# Nanobody design against a Burkholderia ubonensis DUF4430 domain-containing protein

A tryptophan on a strand, flanked by hydrophobic side chains and loops, marks the binding site on the target, a DUF4430 domain-containing protein from Burkholderia ubonensis. Every structure and outcome here comes from computation, not experiment.

Target sequence: MTTVFDLLTADGMSPALNPQWQGSGASLFITAVGGVEANQGGNGYWWVYFVNGQMPDVACAVYTLQPGDSVAWDYKHYSSGLKQAVHPPLV

Starting nanobody: QVQLAESGGGLVQPGGSLRLSCSASGGLVLIIIMGWYRQAPGKQRELVASILIVGKGITNYADSVKGRFTISRDNVEKRVYLEMNNLKPEDTAVYYCNAESFLREYWGQGTQVTVSS

Computed backbone of the complex, before any changes:
Amino acid sequence: MTTVFDLLTADGMSPALNPQWQGSGASLFITAVGGVEANQGGNGYWWVYFVNGQMPDVACAVYTLQPGDSVAWDYKHYSSGLKQAVHPPLV
Amino acid sequence: QVQLAESGGGLVQPGGSLRLSCSASGGLVLIIIMGWYRQAPGKQRELVASILIVGKGITNYADSVKGRFTISRDNVEKRVYLEMNNLKPEDTAVYYCNAESFLREYWGQGTQVTVSS
Repeated sequence: MTTVFDLLTADGMSPALNPQWQGSGASLFITAVGGVEANQGGNGYWWVYFVNGQMPDVACAVYTLQPGDSVAWDYKHYSSGLKQAVHPPLV
Repeated sequence: QVQLAESGGGLVQPGGSLRLSCSASGGLVLIIIMGWYRQAPGKQRELVASILIVGKGITNYADSVKGRFTISRDNVEKRVYLEMNNLKPEDTAVYYCNAESFLREYWGQGTQVTVSS
């Protein structure tokens, strides 16, 4: 069974991604991708993933991929209003 | 889905202390933030304190409780606590545990705190 976390950390992925994380399983939290830290200095930007354009509510280590699934990672602004869509600052 | 269980409310005299506890259970949902809100009769629900569950444990407090209340987290017990010291009559309210994932918000049923002689 391949998870989103397995895909992110796979040997075939670019070494520049160099993902970092804390915890395991359902508590696994990605702390950096490409040297860019999650919530650096409290800035409200987080590493989040999408499967087939939809954002799951579970840790990447417990999302099991199906054949044909498309995965994307993004560094998006989320703060105290995380239950609502928030556009990141453009400047 | 995530279930939140609160405890520790009650009746206390002015100047007294209480400790609220909230445990989160169920589901595989990644919880990012937990905290406490309160609602007094005839008032709007307001944030009391919050703490990041992931990454660095950054905290946030309402101005009215700074220096008197402390929020903390116990990763082993999967609990958050609110230590409430020097309680005042104006702290009387129903206190609600709150948890947030990236997509949604979860609420406890509330626990009554009454500060009265």

Numbering runs sequentially along each chain, not by an antibody scheme. Each trial makes replacements in the nanobody and is compared with the template, the best design so far.

## 1. Position 102

Leucine in place of Phe102 ranks lower. The CDR3 phenylalanine lies against target Trp46, Val48, Met55, Tyr78 and Leu82, whereas the variant has no reliable placement. Leucine probably covers this hydrophobic patch less fully than a flat ring.

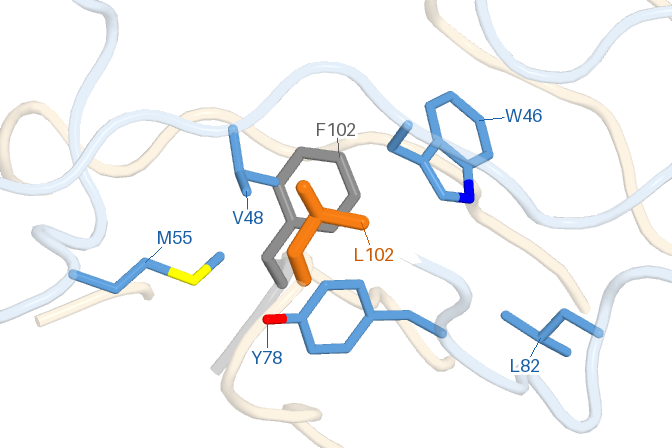
Leucine in place of Phe102 near target Trp46, Met55 and Tyr78, with the old side chain gray, the new one orange and target residues blue. In every panel, a dashed line is a polar contact in that particular model; the discussion ignores those that don't recur across predictions.

## 2. Positions 28, 29, 52 and 106

Isoleucine in place of Leu28, alanine in place of Val29, alanine in place of Leu52 and arginine in place of Tyr106 together rank far lower. Leu52 rests on target Trp46, while the other three only graze the target. The variant's placement is uncertain, and no single replacement can be blamed.

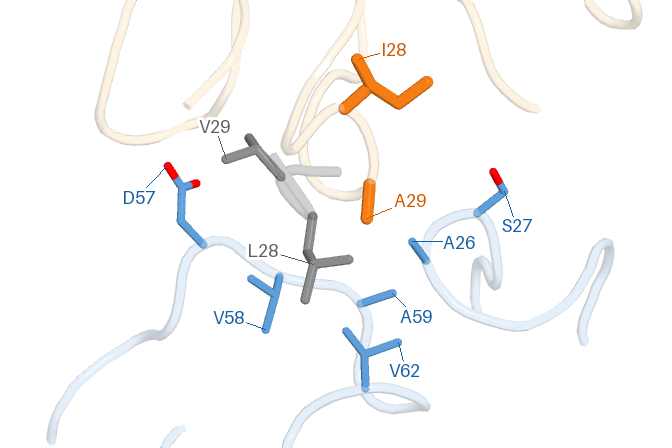
Isoleucine and alanine in place of Leu28 and Val29, overlaid on the template's pose near target Asp57 and Val58.

## 3. Position 105

With aspartate in place of Glu105, the design ranks about level, and the template stays. The glutamate has no stable contact, and the aspartate merely brushes target Lys83 and nearby residues. The nanobody shifts and its Glu100 gains a salt bridge to target Lys83, without net benefit.

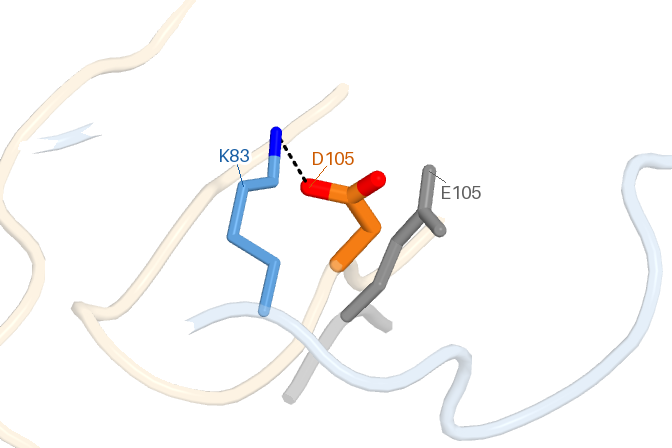
Aspartate in place of Glu105, with target Lys83.

## 4. Position 102

Isoleucine in place of Phe102 ranks lower. No dependable model succeeds the ring's packing around target Trp46 and Tyr78. Since both leucine and isoleucine fall short, hydrophobicity alone seems insufficient here.

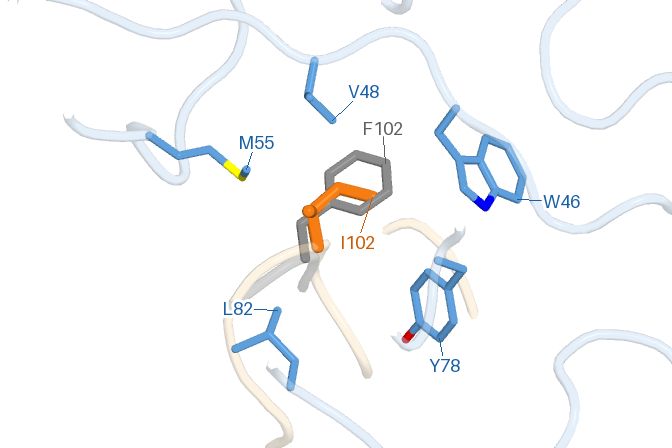
Isoleucine in place of Phe102 among target Trp46, Val48, Met55, Tyr78 and Leu82.

## 5. Positions 29, 30, 58 and 102

Asparagine in place of Val29, serine in place of Leu30, threonine in place of Ile58 and tyrosine in place of Phe102 rank far lower, with no settled pose. Val29 and Ile58 are marginal, but Leu30 in CDR1 packs against target Ser27 and Ala59 and shares a backbone hydrogen bond with target Asp57. Serine offers less packing surface and tyrosine brings a hydroxyl to the hydrophobic patch, so either could contribute.

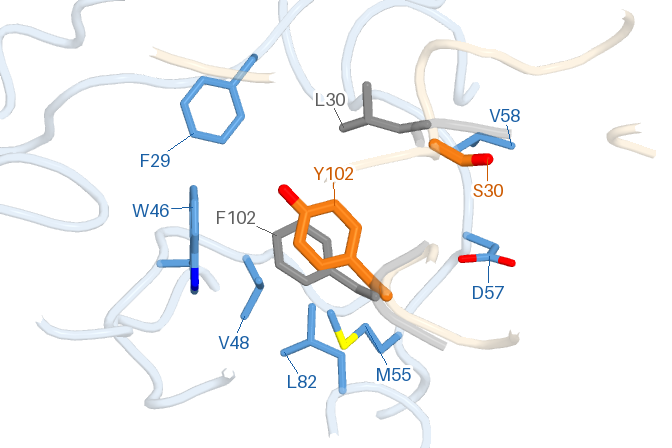
Tyrosine and serine in place of Phe102 and Leu30, overlaid on the template's pose near target Trp46, Met55 and Asp57.

## 6. Position 101

The design ranks far lower with arginine in place of Ser101. The serine hydrogen-bonds to target Asp57, and although arginine could in principle pair with that carboxylate, no credible complex emerges. The position may lack room for a long side chain.

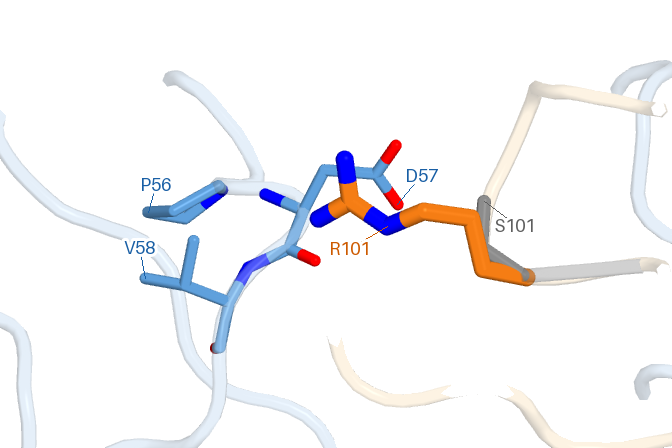
Arginine in place of Ser101, overlaid on the template's pose near target Pro56, Asp57 and Val58.

## 7. Position 101

Lysine in place of Ser101 also ranks far lower and cannot be placed reliably. Target Asp57 apparently suits a short hydroxyl donor here better than a long, charged one.

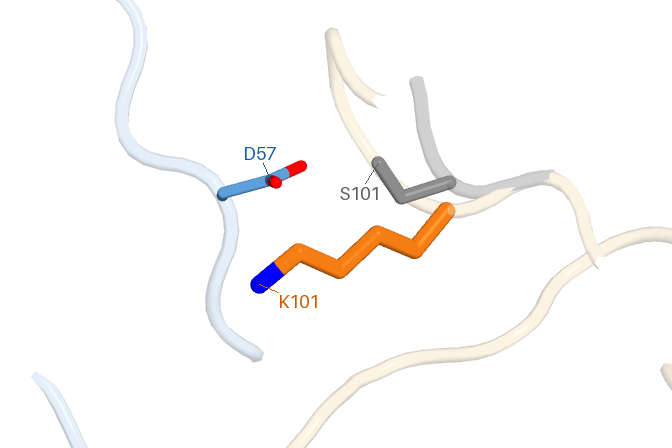
Lysine in place of Ser101, overlaid on the template's pose beside target Asp57.

## 8. Position 103

Glycine in place of Leu103 ranks far lower, leaving the pose unresolved. The leucine packs against target Met55 and Asp57. Glycine removes that side chain and may also loosen CDR3 beside Phe102.

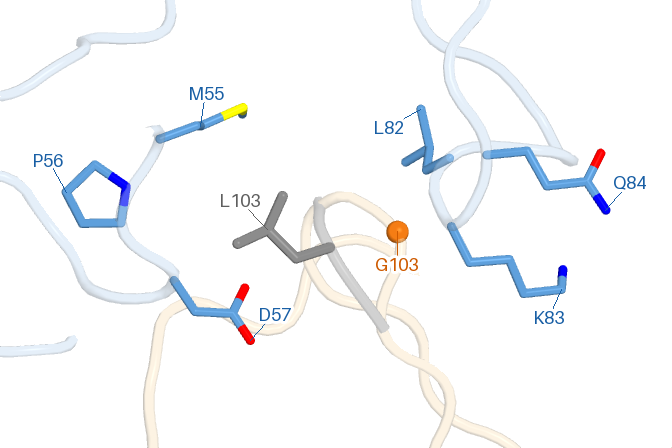
Glycine in place of Leu103, overlaid on the template's pose near target Met55 and Asp57.

## 9. Positions 33, 58, 100 and 102

Tyrosine in place of Ile33, phenylalanine in place of Ile58, aspartate in place of Glu100 and aspartate in place of Phe102 rank far lower. The first three positions make little or no contact in the template, and the variant has no trustworthy pose. A charge in the hydrophobic patch that Phe102 fills is a plausible cause, though it is not isolated.

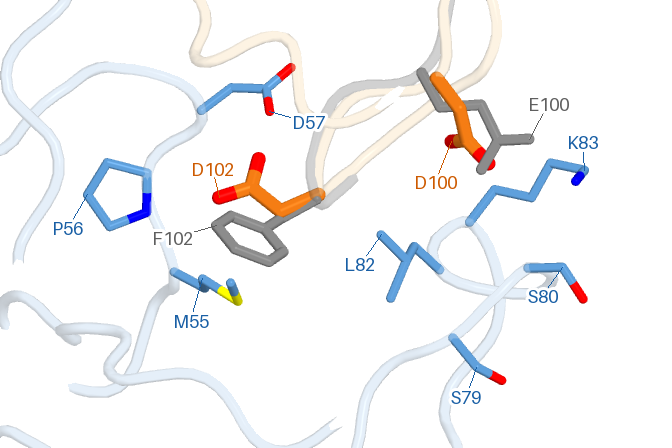
Aspartates in place of Phe102 and Glu100, overlaid on the template's pose near target Met55, Ser80 and Leu82.

## 10. Position 105

Tyrosine in place of Glu105 leaves the ranking essentially unchanged, so it is not kept. Unlike the glutamate, the ring packs against target Gly81. The nanobody shifts, and its framework Tyr37 hydrogen-bonds to the backbone of target Leu82. Added contacts again bring no advantage.

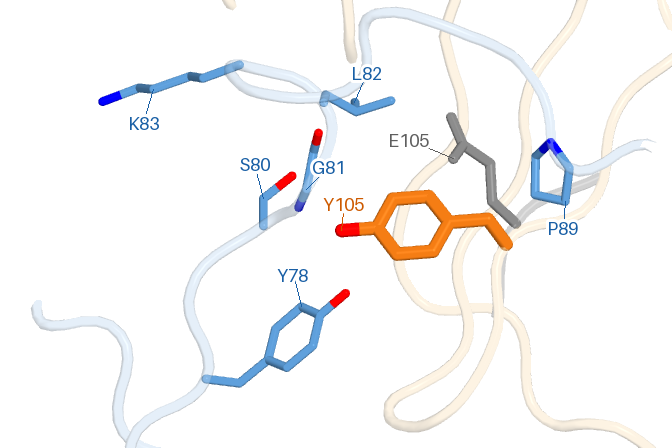
Tyrosine in place of Glu105 near target Gly81 and Leu82.

## 11. Positions 28, 32, 102 and 103

Phenylalanine in place of Leu28, phenylalanine in place of Ile32, asparagine in place of Phe102 and alanine in place of Leu103 rank far lower, with no dependable placement. The two CDR1 positions contribute little contact in the template. Both CDR3 replacements shrink side chains that cover target Met55, which may account for the drop.

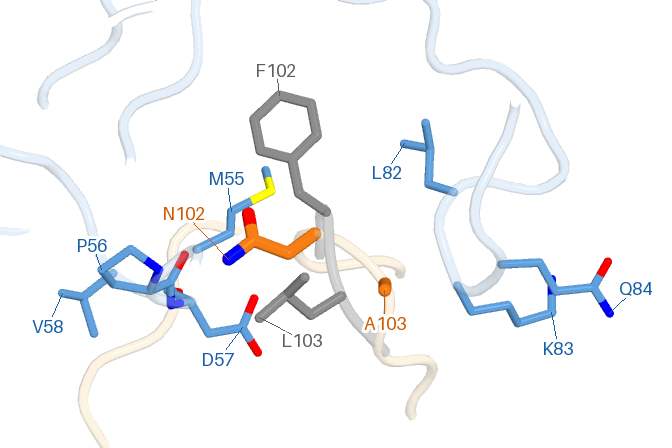
Asparagine and alanine in place of Phe102 and Leu103, overlaid on the template's pose near target Met55 and Asp57.

## 12. Positions 29, 54, 102 and 103

Threonine in place of Val29, isoleucine in place of Val54, leucine in place of Phe102 and lysine in place of Leu103 rank lower. In the template, Val54 of CDR2 lies against target Phe29 and Trp46; the variant's contacts are uncertain. Leucine at 102 gives a comparable drop alone, so little can be concluded about the others.

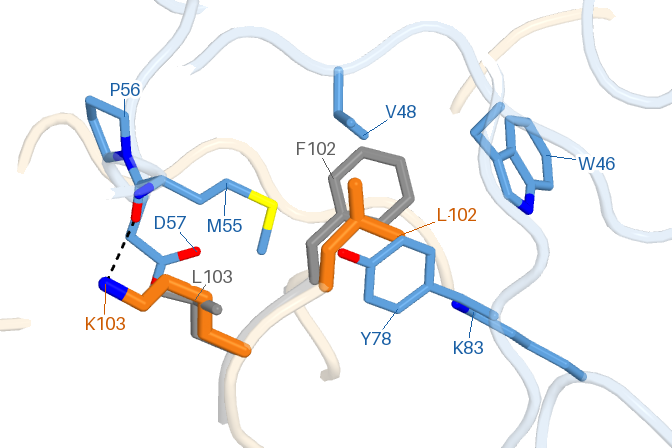
Leucine and lysine in place of Phe102 and Leu103 near target Trp46, Met55 and Asp57.

## 13. Positions 30, 32, 33 and 102

Threonine in place of Leu30, threonine in place of Ile32, arginine in place of Ile33 and leucine in place of Phe102 rank far lower and yield no firm pose. The drop exceeds that of leucine at 102 alone, suggesting an added cost in CDR1. Of those three residues, only Leu30 contacts the target steadily in the template.

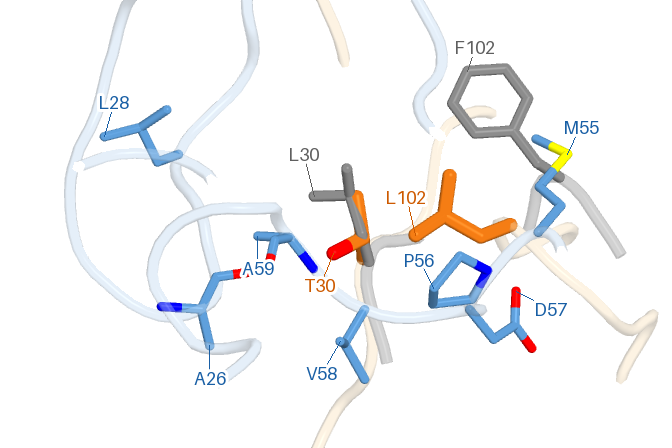
Leucine and threonine in place of Phe102 and Leu30, overlaid on the template's pose near target Met55, Asp57 and Ala59.

## 14. Position 100

With leucine in place of Glu100, the design ranks lower and its pose becomes doubtful. The glutamate only skims target Ser80, so its contacts do not explain the result. A polar side chain may simply suit this loop of the target better.

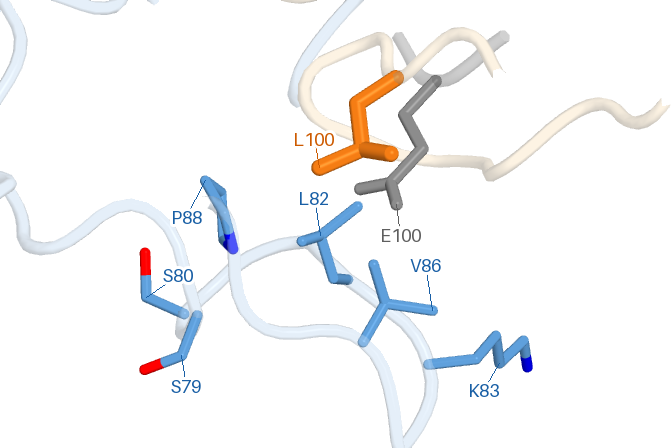
Leucine in place of Glu100 near target Ser80, Leu82 and Lys83.

## 15. Position 52

Threonine in place of Leu52 ranks higher and becomes the template. Both side chains pack against target Trp46. Elsewhere, nanobody Lys56 gains a salt bridge to target Glu37, and Ser101 gains a backbone hydrogen bond to target Tyr78. A smaller, polar residue may let the loops seat better.

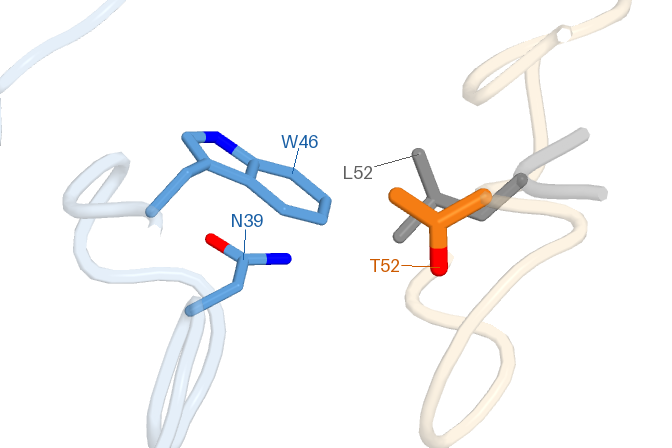
Threonine in place of Leu52 beside target Asn39 and Trp46.

## 16. Positions 28, 29, 56 and 104

Aspartate in place of Leu28, threonine in place of Val29, arginine in place of Lys56 and asparagine in place of Arg104 rank higher, and all four are carried forward. Positions 28 and 29 remain peripheral, and Arg56 preserves the salt bridge to target Glu37. Asn104 exchanges arginine's salt bridge to target Asp57 for a hydrogen bond and packs against target Val86. Nanobody Leu103 adds a backbone hydrogen bond to that aspartate. The gain cannot be assigned to one replacement.

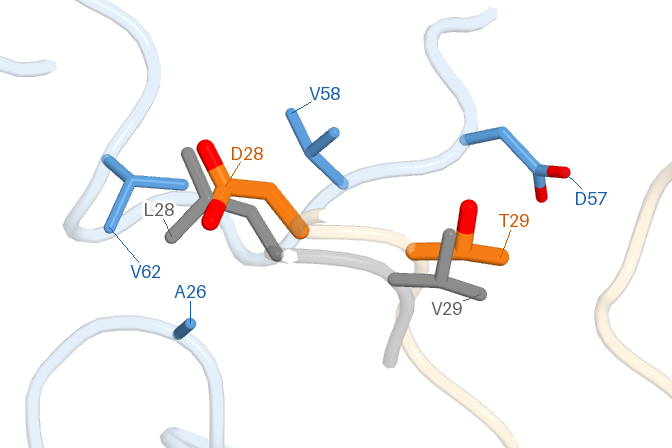
Aspartate and threonine in place of Leu28 and Val29 near target Ala26, Asp57 and Val58.

## 17. Position 52

Aspartate in place of Thr52 ranks higher and enters the template. Packing against target Trp46 gives way to a hydrogen bond with target Asn39 and a salt bridge with target Lys83, so the carboxylate appears well matched to its neighbors. The nanobody shifts: its Ile33 and Tyr37 now pack against target Leu82, and Tyr37 hydrogen-bonds to the backbone of target Gly81. Nanobody Ile58 loses contact with target Gly42.

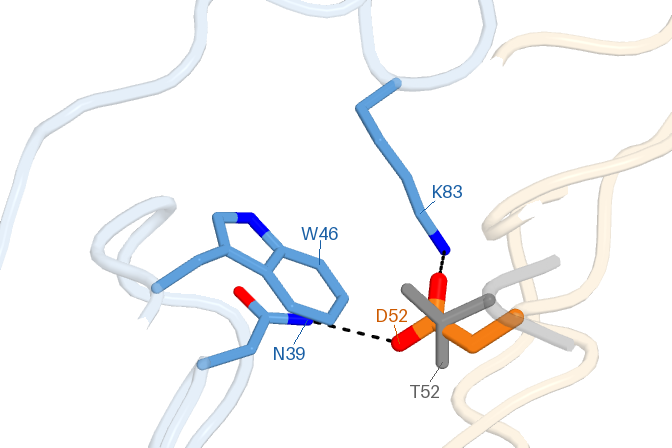
Aspartate in place of Thr52 with target Asn39, Trp46 and Lys83.

## 18. Position 55

Leucine in place of Gly55 ranks far lower. The glycine makes a backbone hydrogen bond to target Gln22, whereas leucine packs against target Phe29, Thr31, Ala38, Asn39 and Trp46. Nanobody Asp28 gains packing on target Val58 and Val62, but Asp52 loses its bond to target Asn39, and Arg56 and Ile58 lose packing on target Glu37 and Gly41. The added bulk probably displaces CDR2.

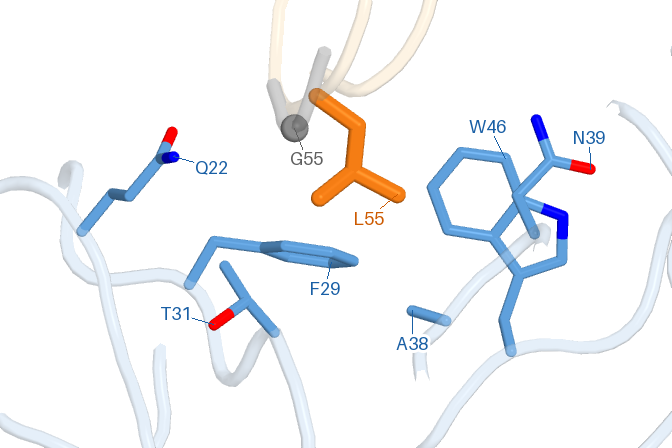
Leucine in place of Gly55 among target Gln22, Phe29, Asn39 and Trp46.

## The best design

The design from trial 17 ranks far higher than the start and has a confidently predicted interface. It carries Asp28, Thr29, Asp52, Arg56 and Asn104.

Final nanobody: QVQLAESGGGLVQPGGSLRLSCSASGGDTLIIIMGWYRQAPGKQRELVASIDIVGRGITNYADSVKGRFTISRDNVEKRVYLEMNNLKPEDTAVYYCNAESFLNEYWGQGTQVTVSS

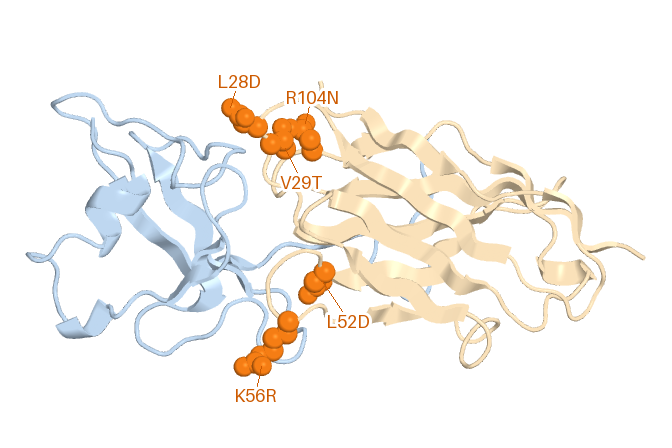
The final complex, with the target pale blue, the nanobody pale orange and side chains that differ from the start as orange spheres.

## What the predictions favor

The predictions favor hydrophobic cover around target Trp46 and Met55: phenylalanine at nanobody position 102, leucine at 103 and valine at 54, although the last is not tested alone. Target Asp57 takes hydrogen bonds from a small serine at 101, asparagine at 104, and the backbones of Leu30 and Leu103.

In CDR2, the preferred arrangement is aspartate at 52 facing target Asn39 and Lys83, glycine at 55, and a basic residue at 56 facing target Glu37. Nanobody Glu100 hydrogen-bonds to target Tyr78 and Ser80, while Ile33 and the framework residues Tyr37 and Leu47 surround target Leu82. Position 105 tolerates both replacements tried.

The predictions argue against aliphatic side chains at 102, long basic ones at 101, glycine at 103, leucine at 100 and bulk at 55, even when that bulk adds contacts.